# Editing an antibody Fv against a DUF302 protein

The target is a DUF302 domain-containing protein from Chitinophaga, or possibly one domain of it: MKNAYHTLLLDHPFETVTAAAKTAITDNGWLLLHEINPRQILAGHGYHVPNARQLFFFHPSYLYALWQQDAAAVTEAPLKLLIQEMSPQQTCIRYINIDHHFQGYTENISPIVSSIREQQARVLAQVQATFSS

The starting binder is an antibody Fv with a heavy chain (HC) and a light chain (LC): VH: DVQLQESGPSLVKPSQTLSLTCSVTGDSITSGQWSWIRKFPGNRLEYMGYVLNAGYKSYNPSLKSRISITRDTSKNQYYLDLNSVTTEDTATYYCANGGLAYWGQGTLVTVSA VL: DIVLTQSPATLSVTPGNSVSLSCRASQSVFFGLHWYQQKSHESPRLLIKATSILESGIPSRFSGSGSGTDFTLSINSVETEDFGMYFCQQDMNSPYTFGGGTKLEIK

Modelled complex:
């Protein structure tokens, strides 16, 4: 499996999807740590791209647990979502394939990775539920 | 060593806004997670919310329409505002860091007419 | 919201005996379950973080165990300074929640 990322496509505007993603991250217990606006940065250099946002998040307990079992796995934190405007009414969320992201470490991190996967999945499910209609 | 200290009024009338200050020494509030917690009569603890890096915030849904947590990084202080208080908001209010390892001494706030 | 249920509500013990306090979560909290002591007129004091990690400066007679939904705080050979309230707390889902507490008192 070469897919390092998954994609969720939503027929809703960029700002609405971005707000829902931030809410879903914090509602599901993640710390929203940082946000990068690539369009704003590139515009400052004279380059023009569609709306996008990178949202970085993690949890202290997961970070500590990874550190105790395989300190090198700390390299894989934080997680991120990339929100991209595809059109005025269509937005995609690209998110990390958790199992791909944490491969190559000691088997002892597998329970931690399973919990991280489940908790990220709740974020995406909440975003989808926000737009179910 | 991180130290936190609450300050503000001990008596607030119903329908008013409860406003508290947490003064932090030994660490900068520009980074990390900074919390408000309250303890009701009868030993029930409630996590109220936090402010995090770059001003990100999370509030307990039970308080979301009434709570605001803000900060002033130049004073190394963060604040709790709780609007439209009732007698049920009578509690001891604590500020604490993100890991809840360092707590202020707590300040009792009574809401009564 | 994740509900943390502590039992018993009150535990009477003679100093020198050992006790266990229970905290049960309504959903899995992995190991993001923490224990606090609060004595009269004091702020809460962190005892155990991440289920089983003893906070610096806490006596070794305190220990924590469990996983998922069932957690235990153990005090080996209770001392007179150990009497007071004990709370569990989870930070794996928002809002963070506390248990209702167990009062440890002299028998």
């Amino acid at each position: 499996m070469k897919n390092a990322y998954h994609t969720l496509l939503l027929d809703h505007p960029f700002e609405t999807v971005t707000a829902a993603a931030k809410t879903a991250i914090t509602d599901n217990g993640w710390l929203l740590l940082h946000e990068i606006n690539p369009r704003q940065i590139l515009a400052g250099h004279g380059y023009h791209v569609p709306n996008a946002r990178q949202l970085f998040f993690f949890h202290p307990s997961y970070l500590y647990a990874l550190w105790q079992q395989d300190a090198a796995a700390v390299t894989e934190a934080p997680l991120k979502l990339l929100i991209q405007e595809m059109s005025p009414q269509q937005t995609c969320i690209r998110y990390i394939n958790i199992d791909h992201h944490f491969q190559g470490y000691t088997e002892n991190i597998s329970p931690i990775v399973s919990s991280i996967r489940e908790q990220q999945a709740r974020v995406l499910a909440q975003v989808q539920a926000t737009f179910s209609s | 060593d991180v130290q936190l200290q609450e300050s503000g009024p001990s008596l607030v009338k119903p329908s008013q806004t409860l406003s508290l200050t947490c003064s932090v020494t030994g660490d900068s509030i520009t980074s990390g997670q900074w919390s408000w917690i309250r303890k009701f009569p009868g030993n029930r603890l409630e996590y109220m919310g936090y402010v995090l890096n770059a001003g990100y915030k999370s509030y307990n849904p039970s308080l979301k329409s009434r709570i605001s947590i803000t900060r002033d990084t130049s004073k190394n202080q963060y604040y709790l505002d709780l609007n439209s208080v009732t007698t049920e908001d009578t509690a001891t209010y604590y500020c604490a860091n993100g890991g809840l390892a360092y707590w202020g001494q707590g300040t009792l706030v009574t809401v009564s007419a | 919201d994740i509900v943390l249920t502590q039992s018993p509500a009150t535990l009477s013990v003679t100093p020198g005996n050992s006790v266990s306090l229970s905290c049960r979560a309504s959903q899995s909290v992995f190991f993001g379950l923490h224990w606090y002591q609060q004595k009269s007129h004091e702020s809460p004091r962190l005892l155990i973080k991440a289920t089983s990690i003893l906070e610096s400066g806490i006596p070794s007679r305190f220990s924590g165990s469990g996983s998922g939904t069932d957690f235990t705080l153990s005090i080996n050979s209770v001392e007179t300074e150990d009497f007071g309230m004990y709370f569990c707390q989870q930070d794996m889902n928002s809002p963070y929640t506390f248990g209702g507490g167990t009062k440890l008192e002299i028998k």

Numbering runs sequentially along each chain, and binder residues are marked HC or LC. The site includes a target strand, L31 to E35, which faces the HC loops. The LC loops face target H59 and the helical surfaces around D27, Y62 and S115. Every complex here is modeled, so all contacts and binding outcomes are predictions rather than measurements. Each trial edits the incumbent, the best design so far, and is compared with it.

## LC D91Y

True or false: LC D91Y strengthens predicted binding?

False; predicted binding gets far weaker. LC D91, in CDR-L3, makes a backbone hydrogen bond to target H59. With tyrosine there, the complex cannot be modeled with confidence. The ring may be too bulky for this spot, though that is an inference. The starting design remains the incumbent.

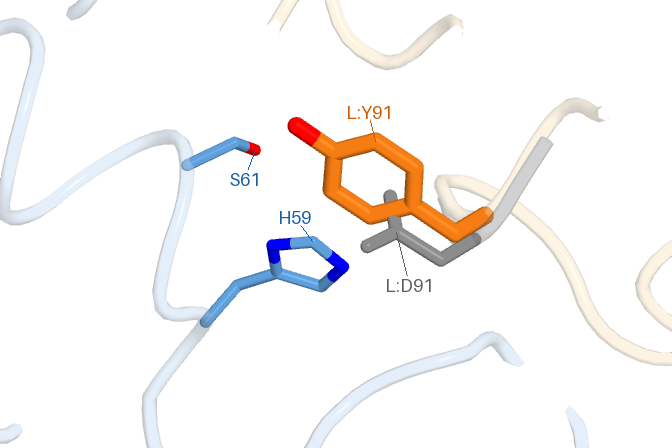
LC D91Y beside target H59 and S61, with the old side chain gray, the new one orange and target residues blue. The close-ups each come from a single predicted structure, whose polar contacts are dashed; only those that persist from model to model count as bonds in the text.

## LC S94T

Up, down, or flat: where does predicted binding go after LC S94T?

Flat, or nearly so. Serine at this CDR-L3 position rests against target D27. Threonine keeps that contact, hydrogen-bonds to the backbone of target T26 and pairs backbone to backbone with D27. The added bonds bring no clear benefit here, and the edit is set aside.

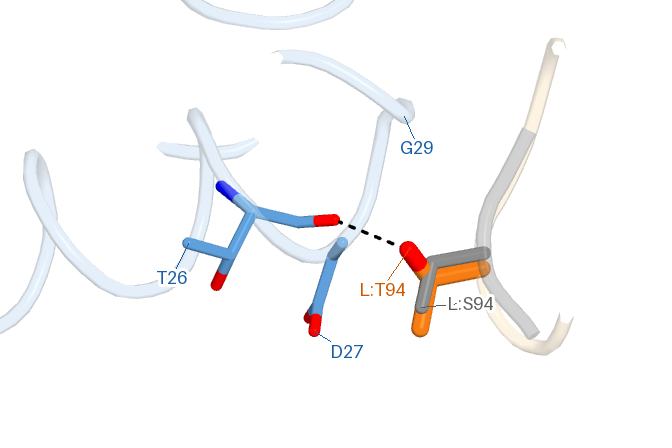
LC S94T with target T26, D27 and G29.

## LC F30N

Would LC F30N strengthen the binder's modeled grip on the target?

Yes, the modeled grip strengthens. LC F30, in CDR-L1, lies against target Y62, I112 and S115, whereas asparagine only grazes Y62 and S115. Meanwhile, neighboring LC F31 gains a backbone hydrogen bond to target S61. A smaller residue may let the loop settle more favorably. This variant becomes the incumbent.

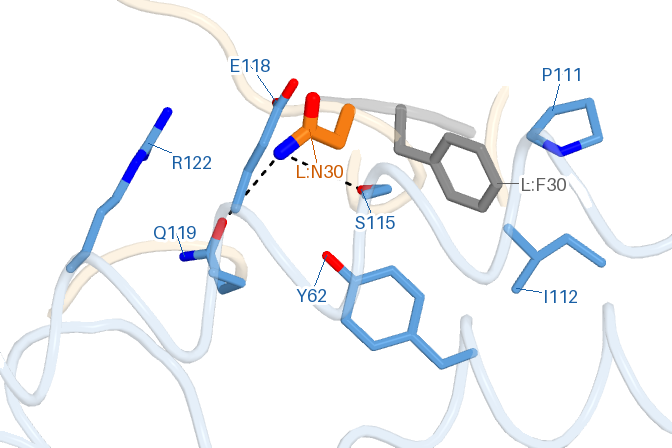
LC F30N among target residues including Y62, I112 and S115.

## HC L52I

Is the HC L52I variant predicted to bind more tightly than the incumbent?

No, about as tightly. In CDR-H2, leucine touches target L31 and L33. Its isomer isoleucine keeps only L31, while HC N53 picks up a hydrogen bond to the backbone of target L33. The loss and gain may cancel. Leucine stays.

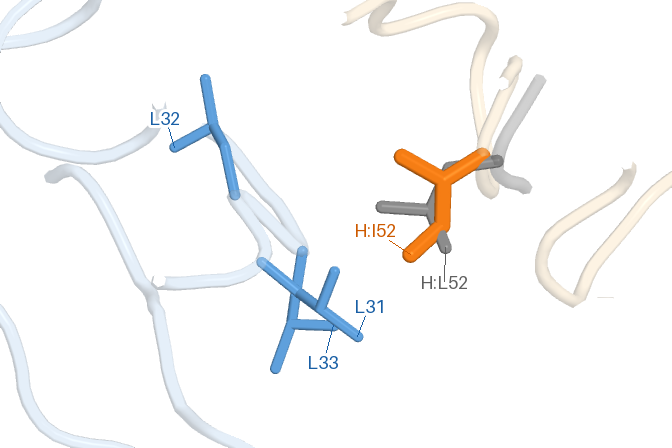
HC L52I alongside target L31, L32 and L33.

## LC Q27R

Would LC Q27R be worth keeping for binding?

Yes, predicted binding improves with it. Glutamine at this CDR-L1 position just brushes target R122, while arginine packs against it. That brings like charges close, but arginines can stack their flat ends or lie alongside one another, and such packing may outweigh the repulsion. The edit joins LC F30N in the incumbent.

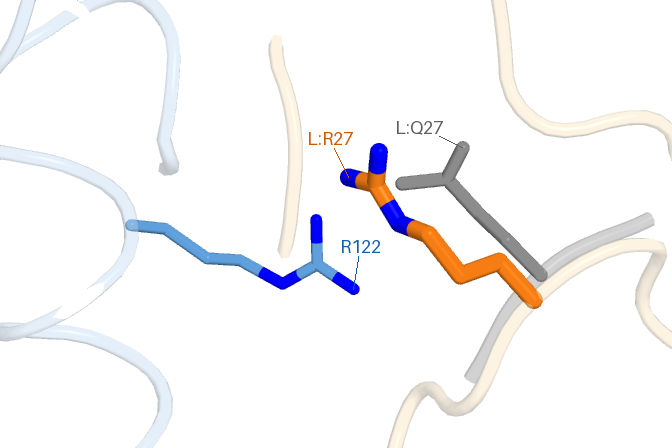
LC Q27R next to target R122.

## HC W34S/LC S94T

Is HC W34S/LC S94T a predicted improvement over the incumbent?

Yes, an improvement. Neither tryptophan nor serine at HC 34, in CDR-H1, touches the target steadily, though neighboring HC Q33 loses its packing against target L31. At LC 94, threonine keeps serine's backbone pairing with target D27 and trades packing there for hydrogen bonds to the backbones of T26 and D27.

Those bonds may help, but LC S94T alone made little difference earlier, and HC W34S is never tried alone. Neither can take the credit, and both carry forward.

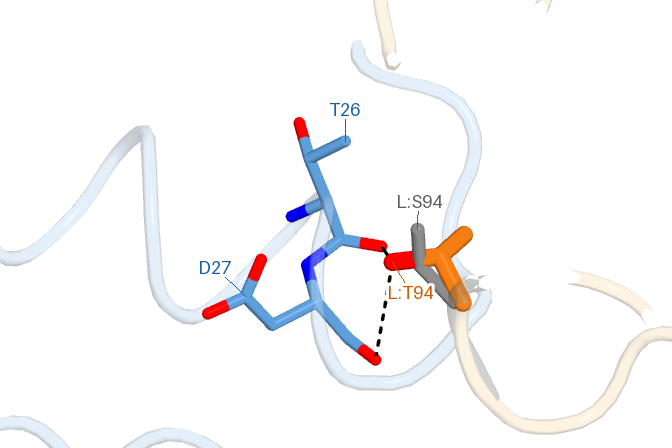
LC S94T with target T26 and D27.

## LC I53E

True or false: LC I53E strengthens binding in the model?

False; modeled binding gets weaker. LC I53, in CDR-L2, leans on target Y64. Glutamate keeps the contact and adds a hydrogen bond, but LC R27 loses its packing with target R122. That loss, or the cost of partly burying a charge, may outweigh the new bond. Isoleucine stays.

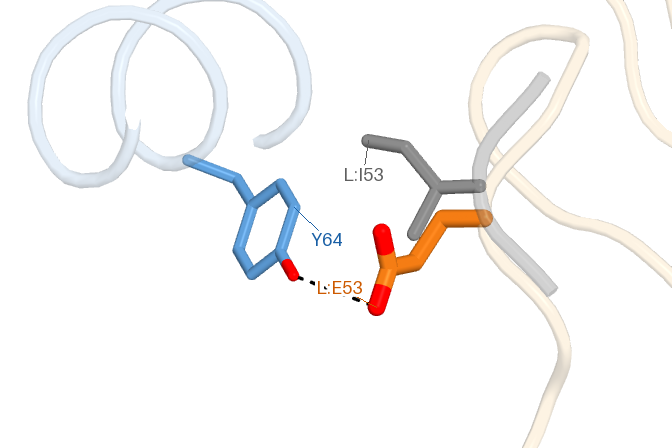
LC I53E beside target Y64.

## LC R27Y/N30T

Does predicted binding go up, down, or stay flat after LC R27Y/N30T?

Down. Tyrosine still packs against target R122 and removes the like-charge pairing. Threonine gives up asparagine's light touch on target Y62 and S115, while LC N93 gains a hydrogen bond to target Q119. These contacts do not clearly explain the decline or show which edit causes it. Both are dropped.

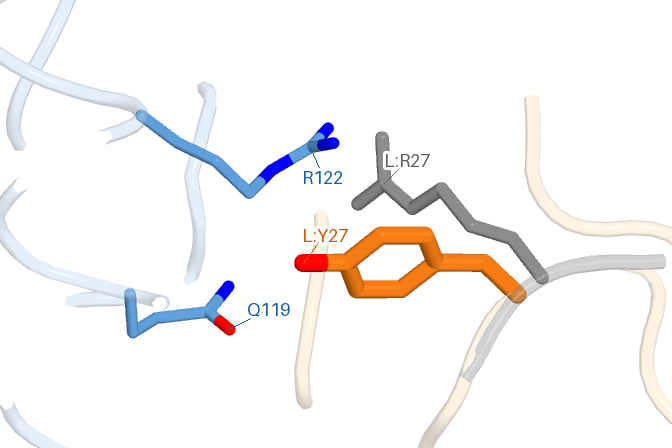
LC R27Y near target Q119 and R122.

## LC M92Y

Would LC M92Y be expected to tighten the binder's hold?

No, the expected hold is much weaker. LC M92, in CDR-L3, nestles among target H59, Y62 and Q119, and its backbone hydrogen-bonds to Q119. The tyrosine variant yields no reliable bound arrangement. Flexible methionine probably fits a space that a rigid ring cannot, and it stays.

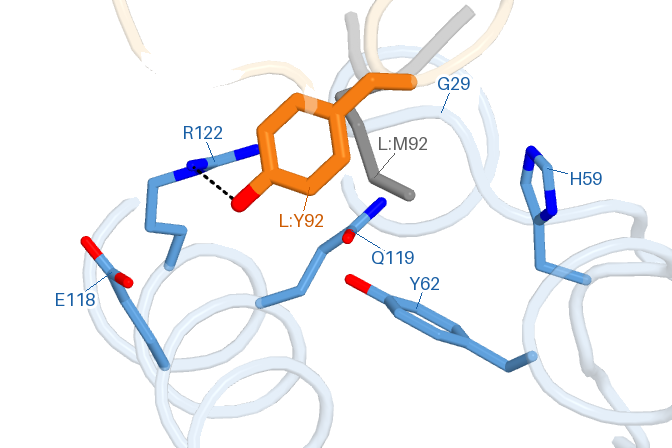
LC M92Y among target residues including H59, Y62 and Q119.

## HC Y56Q/LC Y96L

Does the HC Y56Q/LC Y96L variant bind more tightly than the incumbent in the model?

No, far less tightly. HC Y56, in CDR-H2, covers target L32 and L33 and hydrogen-bonds to E35; glutamine keeps only the L32 contact. In CDR-L3, leucine loses the faint contact of LC Y96 with target G29 and L31. LC T94 gains packing against target D27.

The weakened hold on the strand is a plausible cause, but the edits are not tested separately. Both tyrosines remain.

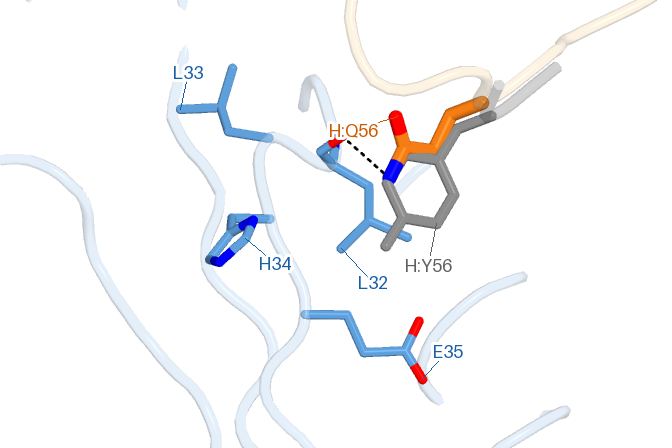
HC Y56Q along target L32, L33, H34 and E35.

## HC Q33F/LC T94R

If HC Q33F/LC T94R were adopted, would it be worth keeping?

No, predicted binding declines sharply. Phenylalanine packs against target L31, which HC Q33 only skims. Arginine forms a salt bridge with target D27, packs against it and keeps the backbone pairing, but loses threonine's hydrogen bonds to the T26 and D27 backbones. Elsewhere, HC L52 gains contact with target L33, and LC A50 with target S61.

The lost bonds or the added bulk may be responsible; either edit could contribute. The incumbent stands.

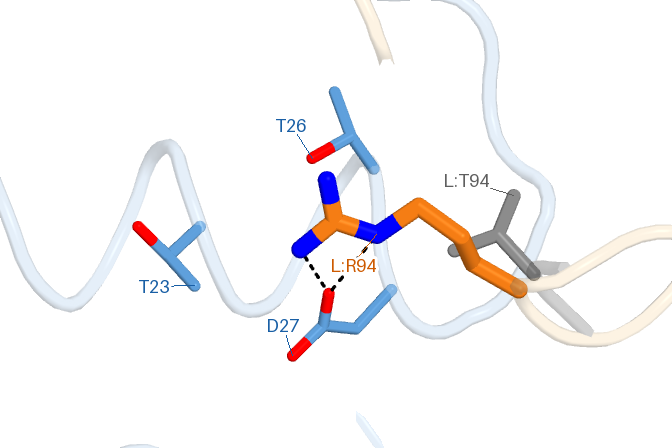
LC T94R with target T23, T26 and D27.

## LC R27V

Is LC R27V an improvement on the incumbent's predicted binding?

No, it is a step backward. Valine removes the positive charge near target R122 but makes no lasting target contact. This suggests that arginine's reach and packing are worth more than relief from repulsion. Arginine stays.

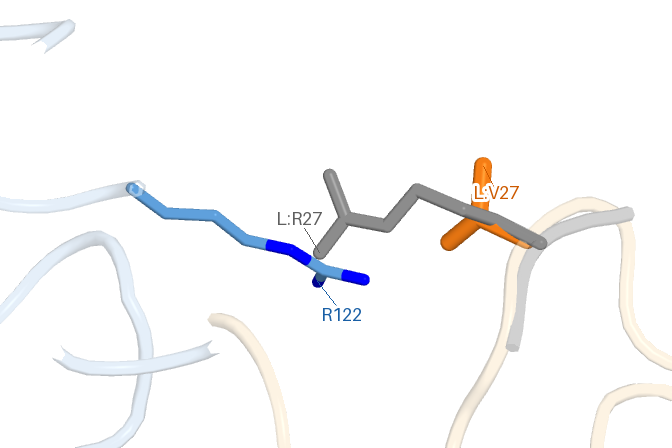
LC R27V near target R122.

## LC N30F/T94S

True or false: LC N30F/T94S strengthens computed binding?

False; computed binding gets much weaker. Both edits restore starting residues. Phenylalanine packs against target S115, which asparagine only grazes. Serine keeps the backbone pairing with target D27 and rests against it, but lacks threonine's additional bonds to the T26 and D27 backbones.

LC F31 also loses its hydrogen bond to target S61 and its contact with S115, and LC M92 stops packing against target Q119. This fits the idea that a ring at LC 30 displaces its neighbors, although the serine may share the blame. Neither reversal is kept.

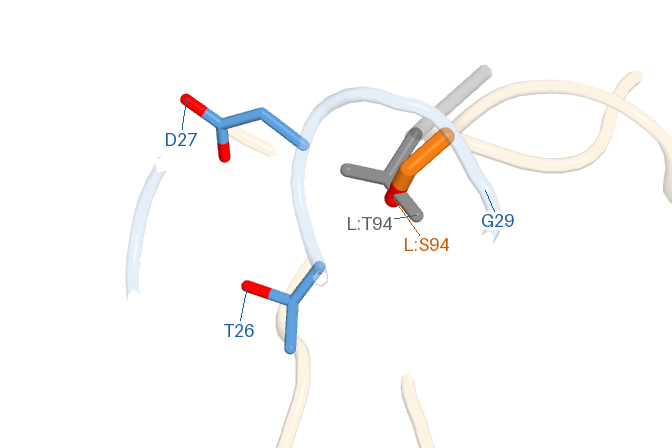
LC T94S with target T26, D27 and G29.

## HC Y50L/LC F31M

Up, down, or flat: what is predicted for binding after HC Y50L/LC F31M?

Down, by a wide margin. HC Y50, in CDR-H2, rests on target L31. LC F31, in CDR-L1, contacts target Y62, A65, P111, I112 and S115, with its backbone bonded to S61. With both rings replaced, no dependable complex emerges. One or both probably anchor the interface, and both stay.

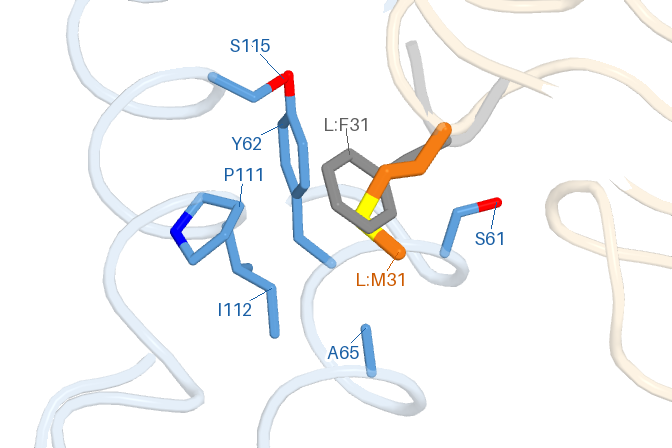
LC F31M among target S61, Y62, A65, P111, I112 and S115.

## The final design

The best design overall carries HC W34S and LC Q27R/F30N/S94T. It is predicted to bind far better than the start, and its interface is modeled with confidence.

Its sequence is: VH: DVQLQESGPSLVKPSQTLSLTCSVTGDSITSGQSSWIRKFPGNRLEYMGYVLNAGYKSYNPSLKSRISITRDTSKNQYYLDLNSVTTEDTATYYCANGGLAYWGQGTLVTVSA VL: DIVLTQSPATLSVTPGNSVSLSCRASRSVNFGLHWYQQKSHESPRLLIKATSILESGIPSRFSGSGSGTDFTLSINSVETEDFGMYFCQQDMNTPYTFGGGTKLEIK

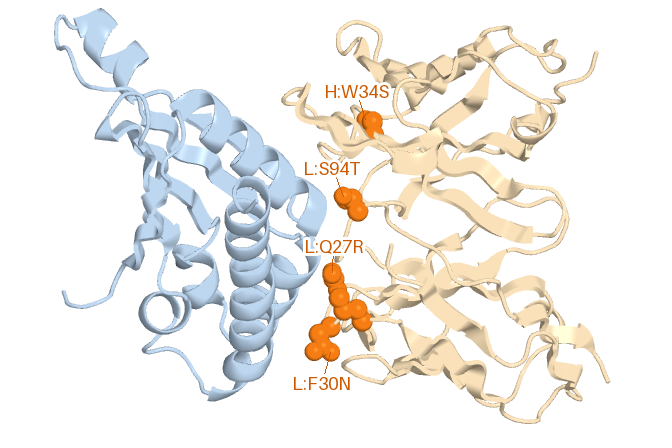
The whole final complex, with the target pale blue, the binder pale orange and side chains that differ from the start as orange spheres.

## What this target wants

The predictions favor hydrophobic cover for the target's L31 to L33 strand, supplied by HC Y50, L52 and Y56, with the last also hydrogen-bonding to target E35. Isoleucine serves about as well at HC 52.

On the helical surfaces, they favor aromatic LC F31 beside a smaller, polar LC N30, nonpolar LC I53 against target Y64, and long LC R27 reaching target R122. Around target H59, they favor compact LC D91 and flexible LC M92. LC T94 bonds to the target backbone at T26 and D27, though its benefit appears only in designs that also carry HC W34S.

The predictions argue against tyrosine at LC 91 or 92, phenylalanine at LC 30, glutamate at LC 53 and valine at LC 27. More tentatively, since these edits come in pairs, they discourage removing the interface's other aromatic rings or enlarging HC 33 and LC 94. An extra hydrogen bond or salt bridge does not by itself ensure better predicted binding.